Side-chain substitutions in a minibinder against a MerR family regulator

The target is a bacterial MerR family transcriptional regulator.

Target sequence: MREYYTITELTREFGVSTRTLRFYEDEGLVQPVRRGRTRLFRPSDRHLVRQILRGKRLGFSINEIREIIKMYKEPPGEVGQLQLMVKRIEEKREELRQKRRDLEDTLAELDQAEDACLERMAELGVNT

Starting minibinder: MMSDEEVRKLFEVLRKLAFELGDGIAPFAFTFLIDDIEDIKEALEAFYFYAKENGIDFSKFKDPEKAKKAFEKLEKFVKELNQ

Backbone model:
């Protein structure tokens, strides 16, 4: 593992903008060191960026990620994180169920539109 | 070289010890469904460097000797990864 990473190296690795990494620093989620005008990210900072992105992929907001980190500072640290995780999983599951219902409704609308088109084509004497 | 089972055991010990460091960042390194052995190895390496970057006061742990032994195993593991 390298001793330090530049902001450009991290943006390239993770597919995120420099603005995003500076935002994470401003939110206290990563703590790069300064050498002159250059931000140098430590191996721990690189891993924290990866963990933030994993959380975002699972549907956690940046605010929720900060709350998880805050929960770890005090008892019941891990219990608090697990409770938040269970809560977020159930919320995500319900979101997916709603998306599934919306998708099924859309498919039904497409079927109805197709039926209408085929019926009109038959009236006009067009074979399909 | 540590077996994958030994790596997983070290991960569980250090994950629990991370909560004793008094900051939220150390345990966060182990968050979000880290169950793949390669992700576990990465998390362990990152935690080692986090601890080195910030320094470790072993007197803050409930069992300082257990913590010291775990960090010695961690250091040995990380050195093996980088050979």
């Amino acid at each position: 593992m390298r001793e330090y990473y530049t902001i450009t190296e991290l943006t390239r690795e993770f597919g995120v903008s420099t603005r995003t990494l500076r935002f994470y620093e401003d939110e206290g989620l990563v703590q790069p060191v300064r050498r002159g005008r250059t931000r140098l990210f430590r191996p721990s900072d690189r891993h924290l960026v990866r963990q933030i992105l994993r959380g975002k992929r699972l549907g956690f907001s940046i605010n929720e990620i900060r709350e998880i980190i805050k929960m770890y500072k005090e008892p019941p640290g891990e219990v608090g994180q697990l409770q938040l995780m269970v809560k977020r999983i159930e919320e995500k599951r319900e979101e997916l169920r709603q998306k599934r219902r919306d998708l099924e409704d859309t498919l039904a609308e497409l079927d109805q539109a197709e039926d209408a088109c085929l019926e009109r084509m038959a009236e006009l004497g067009v074979n399909t | 070289m540590m077996s994958d089972e030994e790596v997983r055991k070290l991960f569980e010990v250090l994950r629990k010890l991370a909560f004793e460091l008094g900051d939220g960042i150390a345990p966060f390194a182990f968050t979000f469904l880290i169950d793949d052995i390669e992700d576990i190895k990465e998390a362990l390496e990152a935690f080692y460097f986090y601890a080195k970057e910030n320094g470790i006061d072993f007197s803050k742990f409930k069992d300082p000797e257990k913590a010291k032994k775990a960090f010695e195993k961690l250091e040995k593991f990380v050195k093996e990864l980088n050979q």

All structures and binding outcomes here are computer predictions, not measurements.

Trial 1 makes Arg15→Lys + Thr31→Trp in the starting binder, the first parent, and predicted binding is reduced. In the parent, Arg15 of helix 1 forms a salt bridge with target Glu78, while loop residue Thr31 hydrogen-bonds to target Tyr72 and, through its backbone, target Gln51. The variant cannot be placed reliably, so crowding by tryptophan is only a possibility.

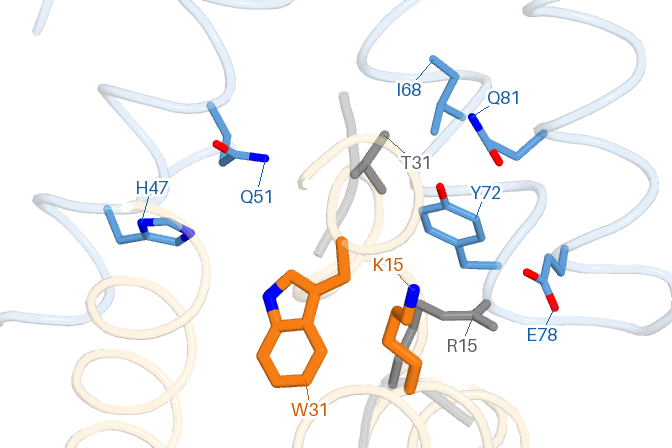
Arg15→Lys + Thr31→Trp laid onto the parent's pose near target Gln51, Tyr72 and Glu78, with old side chains gray, new ones orange and target residues blue. Throughout, dashed lines are the polar contacts of just the one model drawn; the text follows the consensus of the predictions, so the two can differ.

Trial 2, Phe19→Glu + Glu42→Arg, ranks worse. The parent's Phe19 lies against target Tyr72, Gly77 and Glu78, and its Glu42 pairs with target Arg46 and Arg50. Both replacements would bring like charges together, though no dependable structure confirms repulsion.

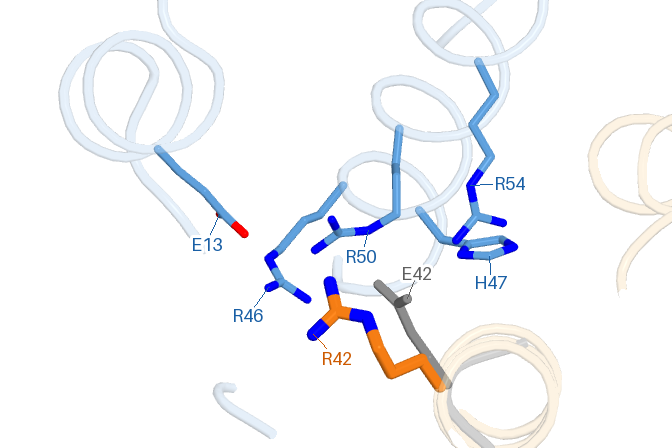
Glu42→Arg laid onto the parent's pose near target Arg46, His47 and Arg50.

In trial 3, Phe49→Trp + Glu53→Trp leaves predicted binding essentially unchanged, and the parent stays. On helix 3, position 49 loses its packing with target Met1 and Pro43, while position 53 still meets target Arg42 but gives up a hydrogen bond to target Ser44. This patch appears tolerant.

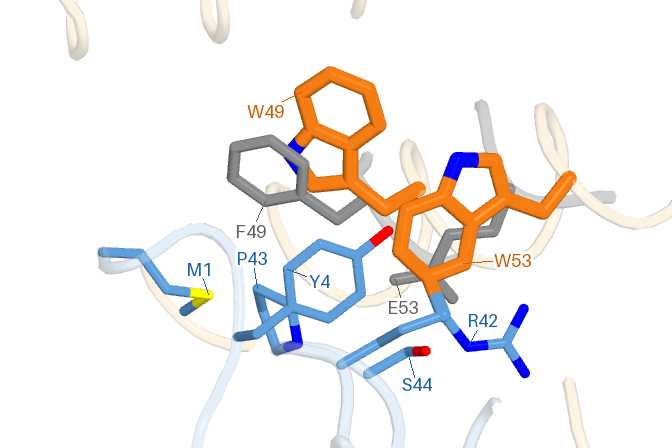
Phe49→Trp + Glu53→Trp beside target Met1, Arg42, Pro43 and Ser44.

Trial 4, Leu14→Gly + Ala29→Ile, ranks far better and becomes the parent. Position 14 has no lasting target contact either way. On helix 2, Ile29 keeps alanine's backbone hydrogen bond to target His47, packs against that residue and adds a backbone bond to target Gln51. Binder Glu42 trades its salt bridge with target Arg46 for a hydrogen bond to the same histidine. A larger nonpolar group covering the ring plausibly helps, but neither substitution is tested alone.

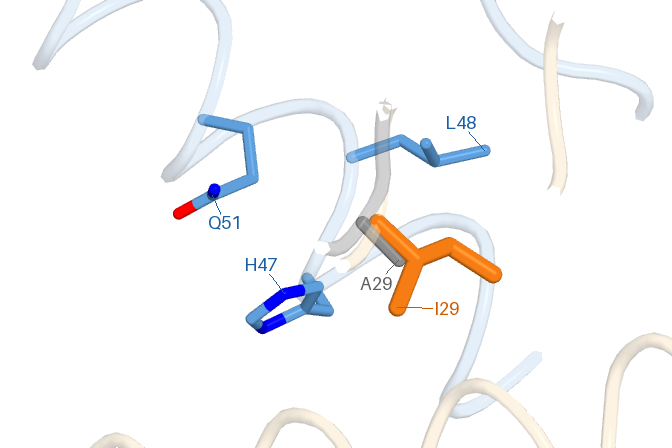
Ala29→Ile with target His47, Leu48 and Gln51.

With Pro27→Phe + Glu53→Tyr in trial 5, the modelled interaction gets much weaker. The new rings still meet target Tyr72 and Arg42, respectively. However, binder positions 29, 31 and 53 lose hydrogen bonds to target Gln51, Tyr72 and Ser44, in that order. Removing the rigid proline may shift helix 2.

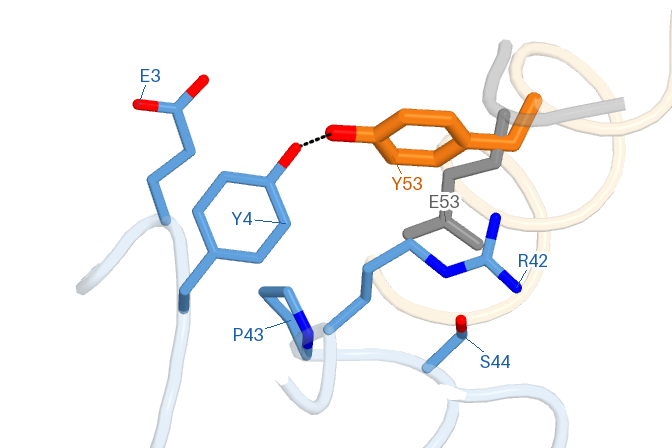
Glu53→Tyr near target Arg42 and Ser44.

Trial 6, Gly24→Tyr + Thr31→Ile, is predicted to bind far more weakly. The parent's loop residue Gly24 only grazes target Ile69, Tyr72 and Lys73, and the variant's placement is uncertain. Tyrosine may not suit the loop's shape, and isoleucine lacks a hydroxyl to offer target Tyr72.

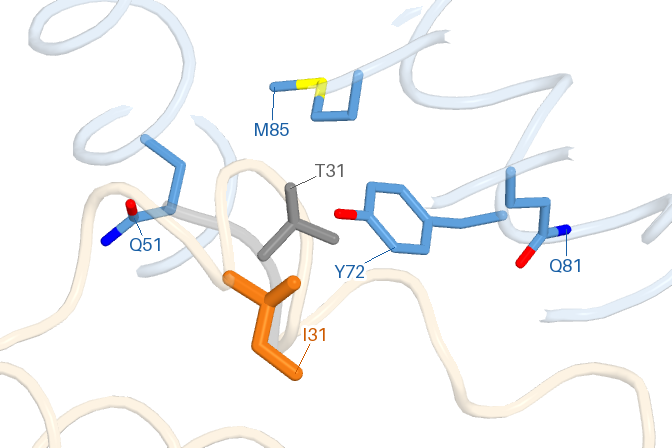
Thr31→Ile near target Gln51 and Tyr72.

In trial 7, Ile34→Thr improves predicted binding and is carried forward. Neither residue at this loop position steadily touches the target, and binder Ile29 loses its backbone bond to target Gln51. The contacts do not explain the gain.

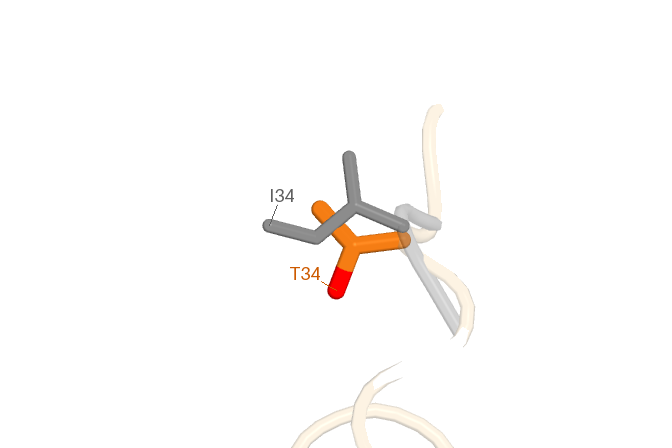
Ile34→Thr, with no target residue near enough to draw.

Trial 8, Ile29→Ala + Ala46→Ile, ranks far worse. Position 29 exchanges its packing and backbone bond with target His47 for a backbone bond to target Gln51. On helix 3, Ile46 reaches beyond target His47 to target Leu48 and Gln51, while contacts with target Met1 and Ser44 are lost elsewhere. Its added bulk may displace the helix, or the loss at 29 may dominate.

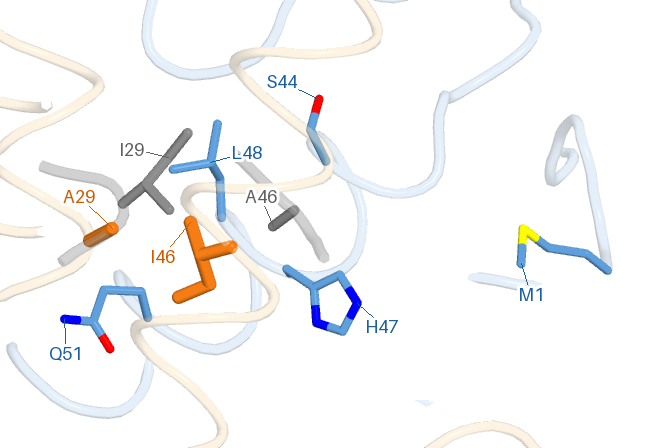
Ile29→Ala + Ala46→Ile around target His47, Leu48 and Gln51.

Trial 9 makes Thr31→Ser + Leu33→Ile, and the modelled interaction weakens. Ser31 keeps both of threonine's hydrogen bonds, and position 33 remains at the margin of the interface. The contacts offer no clear cause, although altered side-chain branching could change the loop's preferred shape.

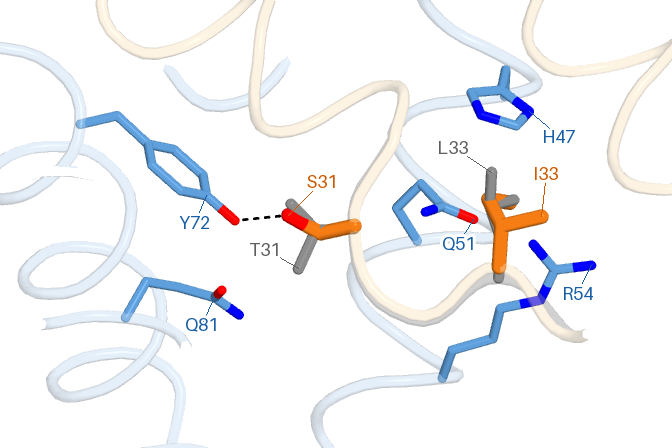
Thr31→Ser + Leu33→Ile with target Gln51, Arg54 and Tyr72.

Trial 10, Arg15→Met + Ile29→Val, ranks level with the parent and is not kept. Position 15 only brushes target Glu78 in both designs. Val29 preserves the backbone bond and packing with target His47, suggesting that a smaller branched side chain can serve.

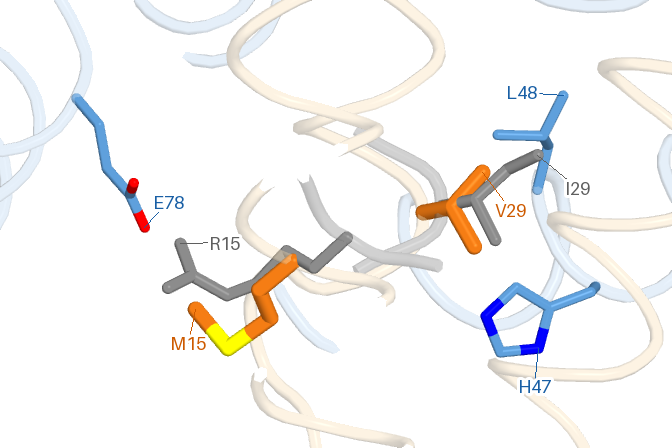
Arg15→Met + Ile29→Val with target His47, Leu48 and Glu78.

In trial 11, Thr31→Ile + Phe32→Ile is predicted to destabilize the complex greatly. The parent's Phe32 extends from the loop into a nonpolar patch of target Gly55, Leu58, Phe60 and Met85. No trustworthy arrangement emerges for the variant, but losing either that ring or the neighboring hydroxyl could be costly.

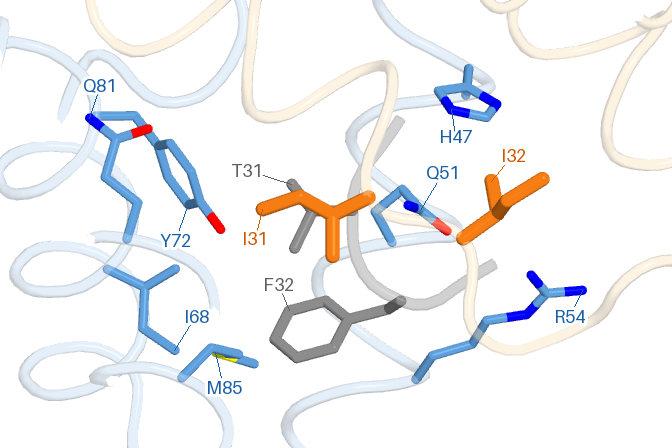
Thr31→Ile + Phe32→Ile near target Gln51, Tyr72 and Met85.

Trial 12, Ile29→Phe + Phe32→Ile, sharply reduces predicted binding. Phe29 rests against target His47 and Leu48 but lacks the backbone hydrogen bond. Ile32 leaves the nonpolar patch and only skims target Arg54. Isoleucine seems to lack the necessary reach, although either substitution may contribute.

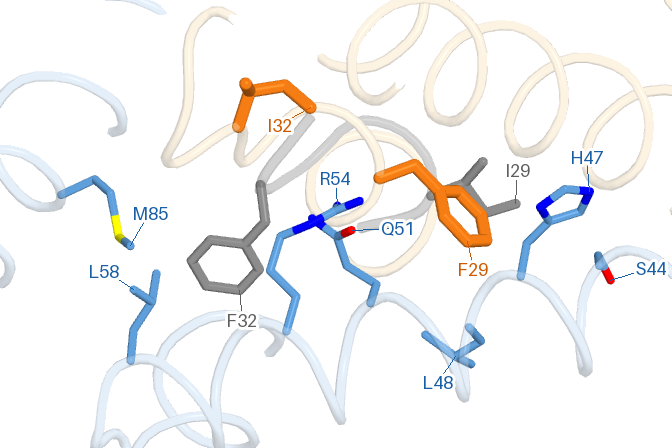
Ile29→Phe + Phe32→Ile with target His47, Leu48, Arg54 and Leu58.

Trial 13 makes Gly14→Leu + Ile29→Ala and ranks far worse. Position 14 still has no steady partner. Ala29 retains the backbone bond to target His47 but no longer packs there, and binder Glu42 also lets go of that histidine. This reversal of trial 4 supports the pair's value without separating its members.

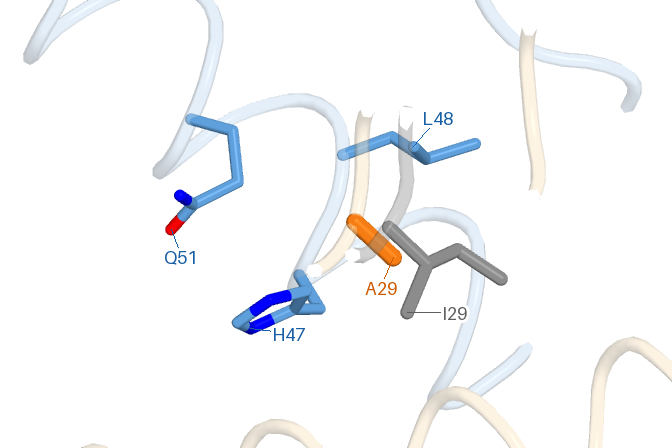
Ile29→Ala beside target His47, Leu48 and Gln51.

Trial 14, Phe28→Tyr + Phe49→Ile, is predicted to bind more tightly and becomes the parent. On helix 2, Tyr28 keeps the ring's contacts with target Gln51, Ile52, Ile65, Ile69 and Tyr72, exchanges target Leu48 for Ile68, and hydrogen-bonds to the backbone of target Gln51. Ile49 leaves target Met1 and lies along target Arg42, Pro43 and Ser44. A ring that also finds a polar partner may suit this mostly nonpolar pocket, but the gain belongs to the pair.

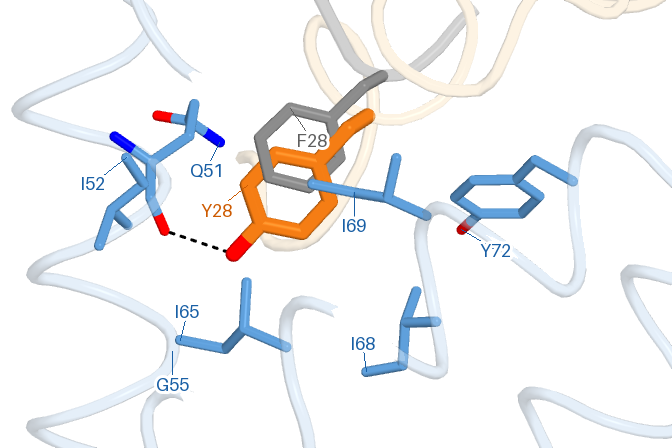
Phe28→Tyr among target Gln51, Ile52, Ile65, Ile68, Ile69 and Tyr72.

With Ile29→His in trial 15, predicted binding is reduced. Histidine keeps the backbone bond to target His47 and the packing with target His47 and Leu48, though binder Ile49 loses touch with target Arg42 and Ser44. A polar ring probably complements this surface less well than a branched hydrocarbon.

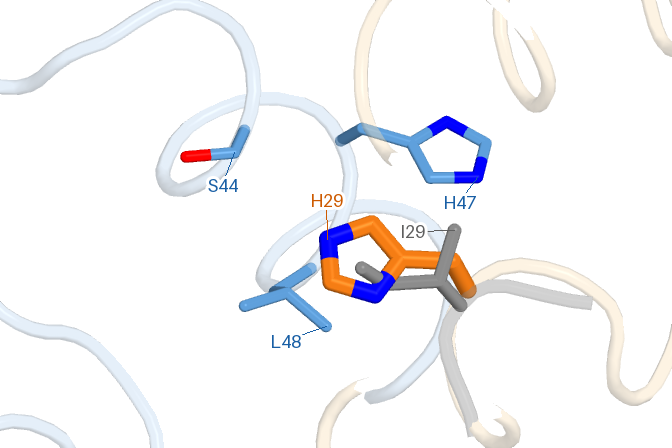
Ile29→His near target Ser44, His47 and Leu48.

Trial 16, Tyr28→Leu + Ile49→Tyr, makes the modelled interaction much weaker. Leu28 loses the hydrogen bond to target Gln51 and the packing with target Ile65, Ile68 and Tyr72, and binder Thr31 no longer bonds to that tyrosine. Tyr49 contacts target Met1 and Pro43, as phenylalanine did. An underfilled pocket at 28 is a plausible cause, though not an isolated one.

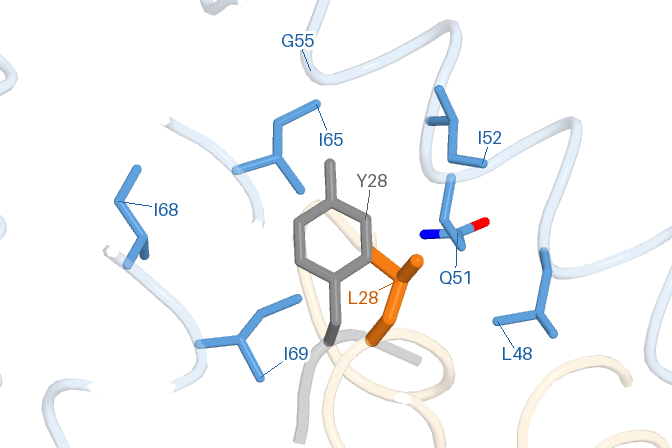
Tyr28→Leu among target Leu48, Gln51, Ile52 and Ile69.

In trial 17, Leu81→Val leaves predicted binding about the same and is not adopted. The shorter side chain on helix 4 scarcely reaches target Met1, while binder Asn82 gains a hydrogen bond to that residue's backbone, perhaps compensating.

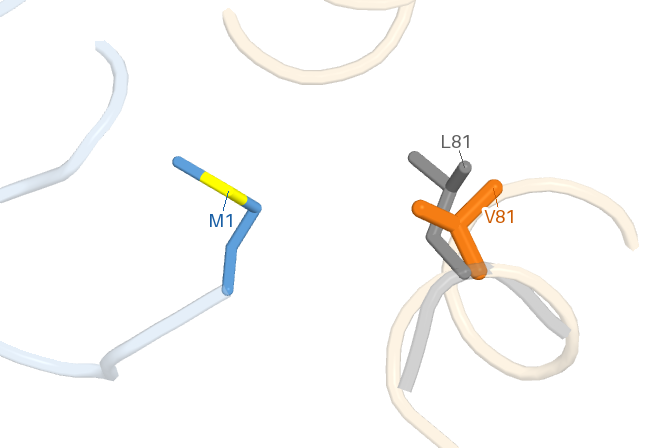
Leu81→Val beside target Met1.

The best design comes from trial 14 and carries Leu14→Gly + Phe28→Tyr + Ala29→Ile + Ile34→Thr + Phe49→Ile. It ranks far better than the start, with a confidently modelled interface.

Final minibinder: MMSDEEVRKLFEVGRKLAFELGDGIAPYIFTFLTDDIEDIKEALEAFYIYAKENGIDFSKFKDPEKAKKAFEKLEKFVKELNQ

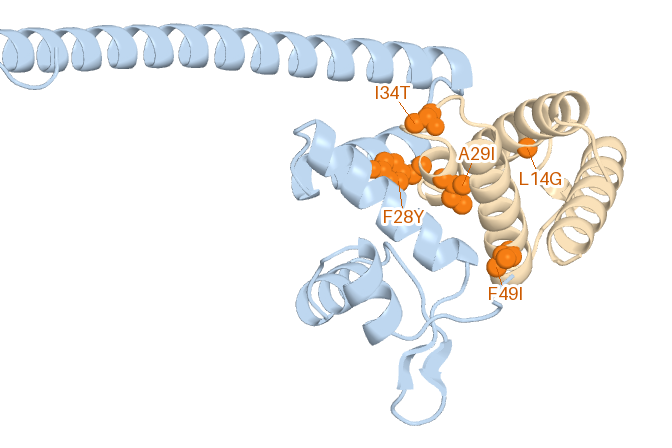
The final complex, with the target pale blue, the binder pale orange and side chains that differ from the start as orange spheres.

The predictions favor an interface centered on binder helix 2 and the following loop: tyrosine at 28 among the target's isoleucines, a branched nonpolar residue at 29 against target His47 and Leu48, threonine at 31 bonding to target Tyr72, and phenylalanine at 32 reaching target Leu58, Phe60 and Met85. Around this center, binder Phe19 covers target Tyr72, and the acidic binder residues Asp39 and Glu42 meet target Arg54, Arg46 and Arg50. The favored binder also has Gly14 and Thr34, neither with a steady target contact, while its positions 49, 53 and 81 appear more forgiving.

The predictions disfavor histidine at binder position 29. On the less certain evidence of paired substitutions, they also argue against alanine at 29, aliphatic replacements for the rings at 28 and 32, replacing Thr31, and charges at 19 and 42 that match those of the facing target surface.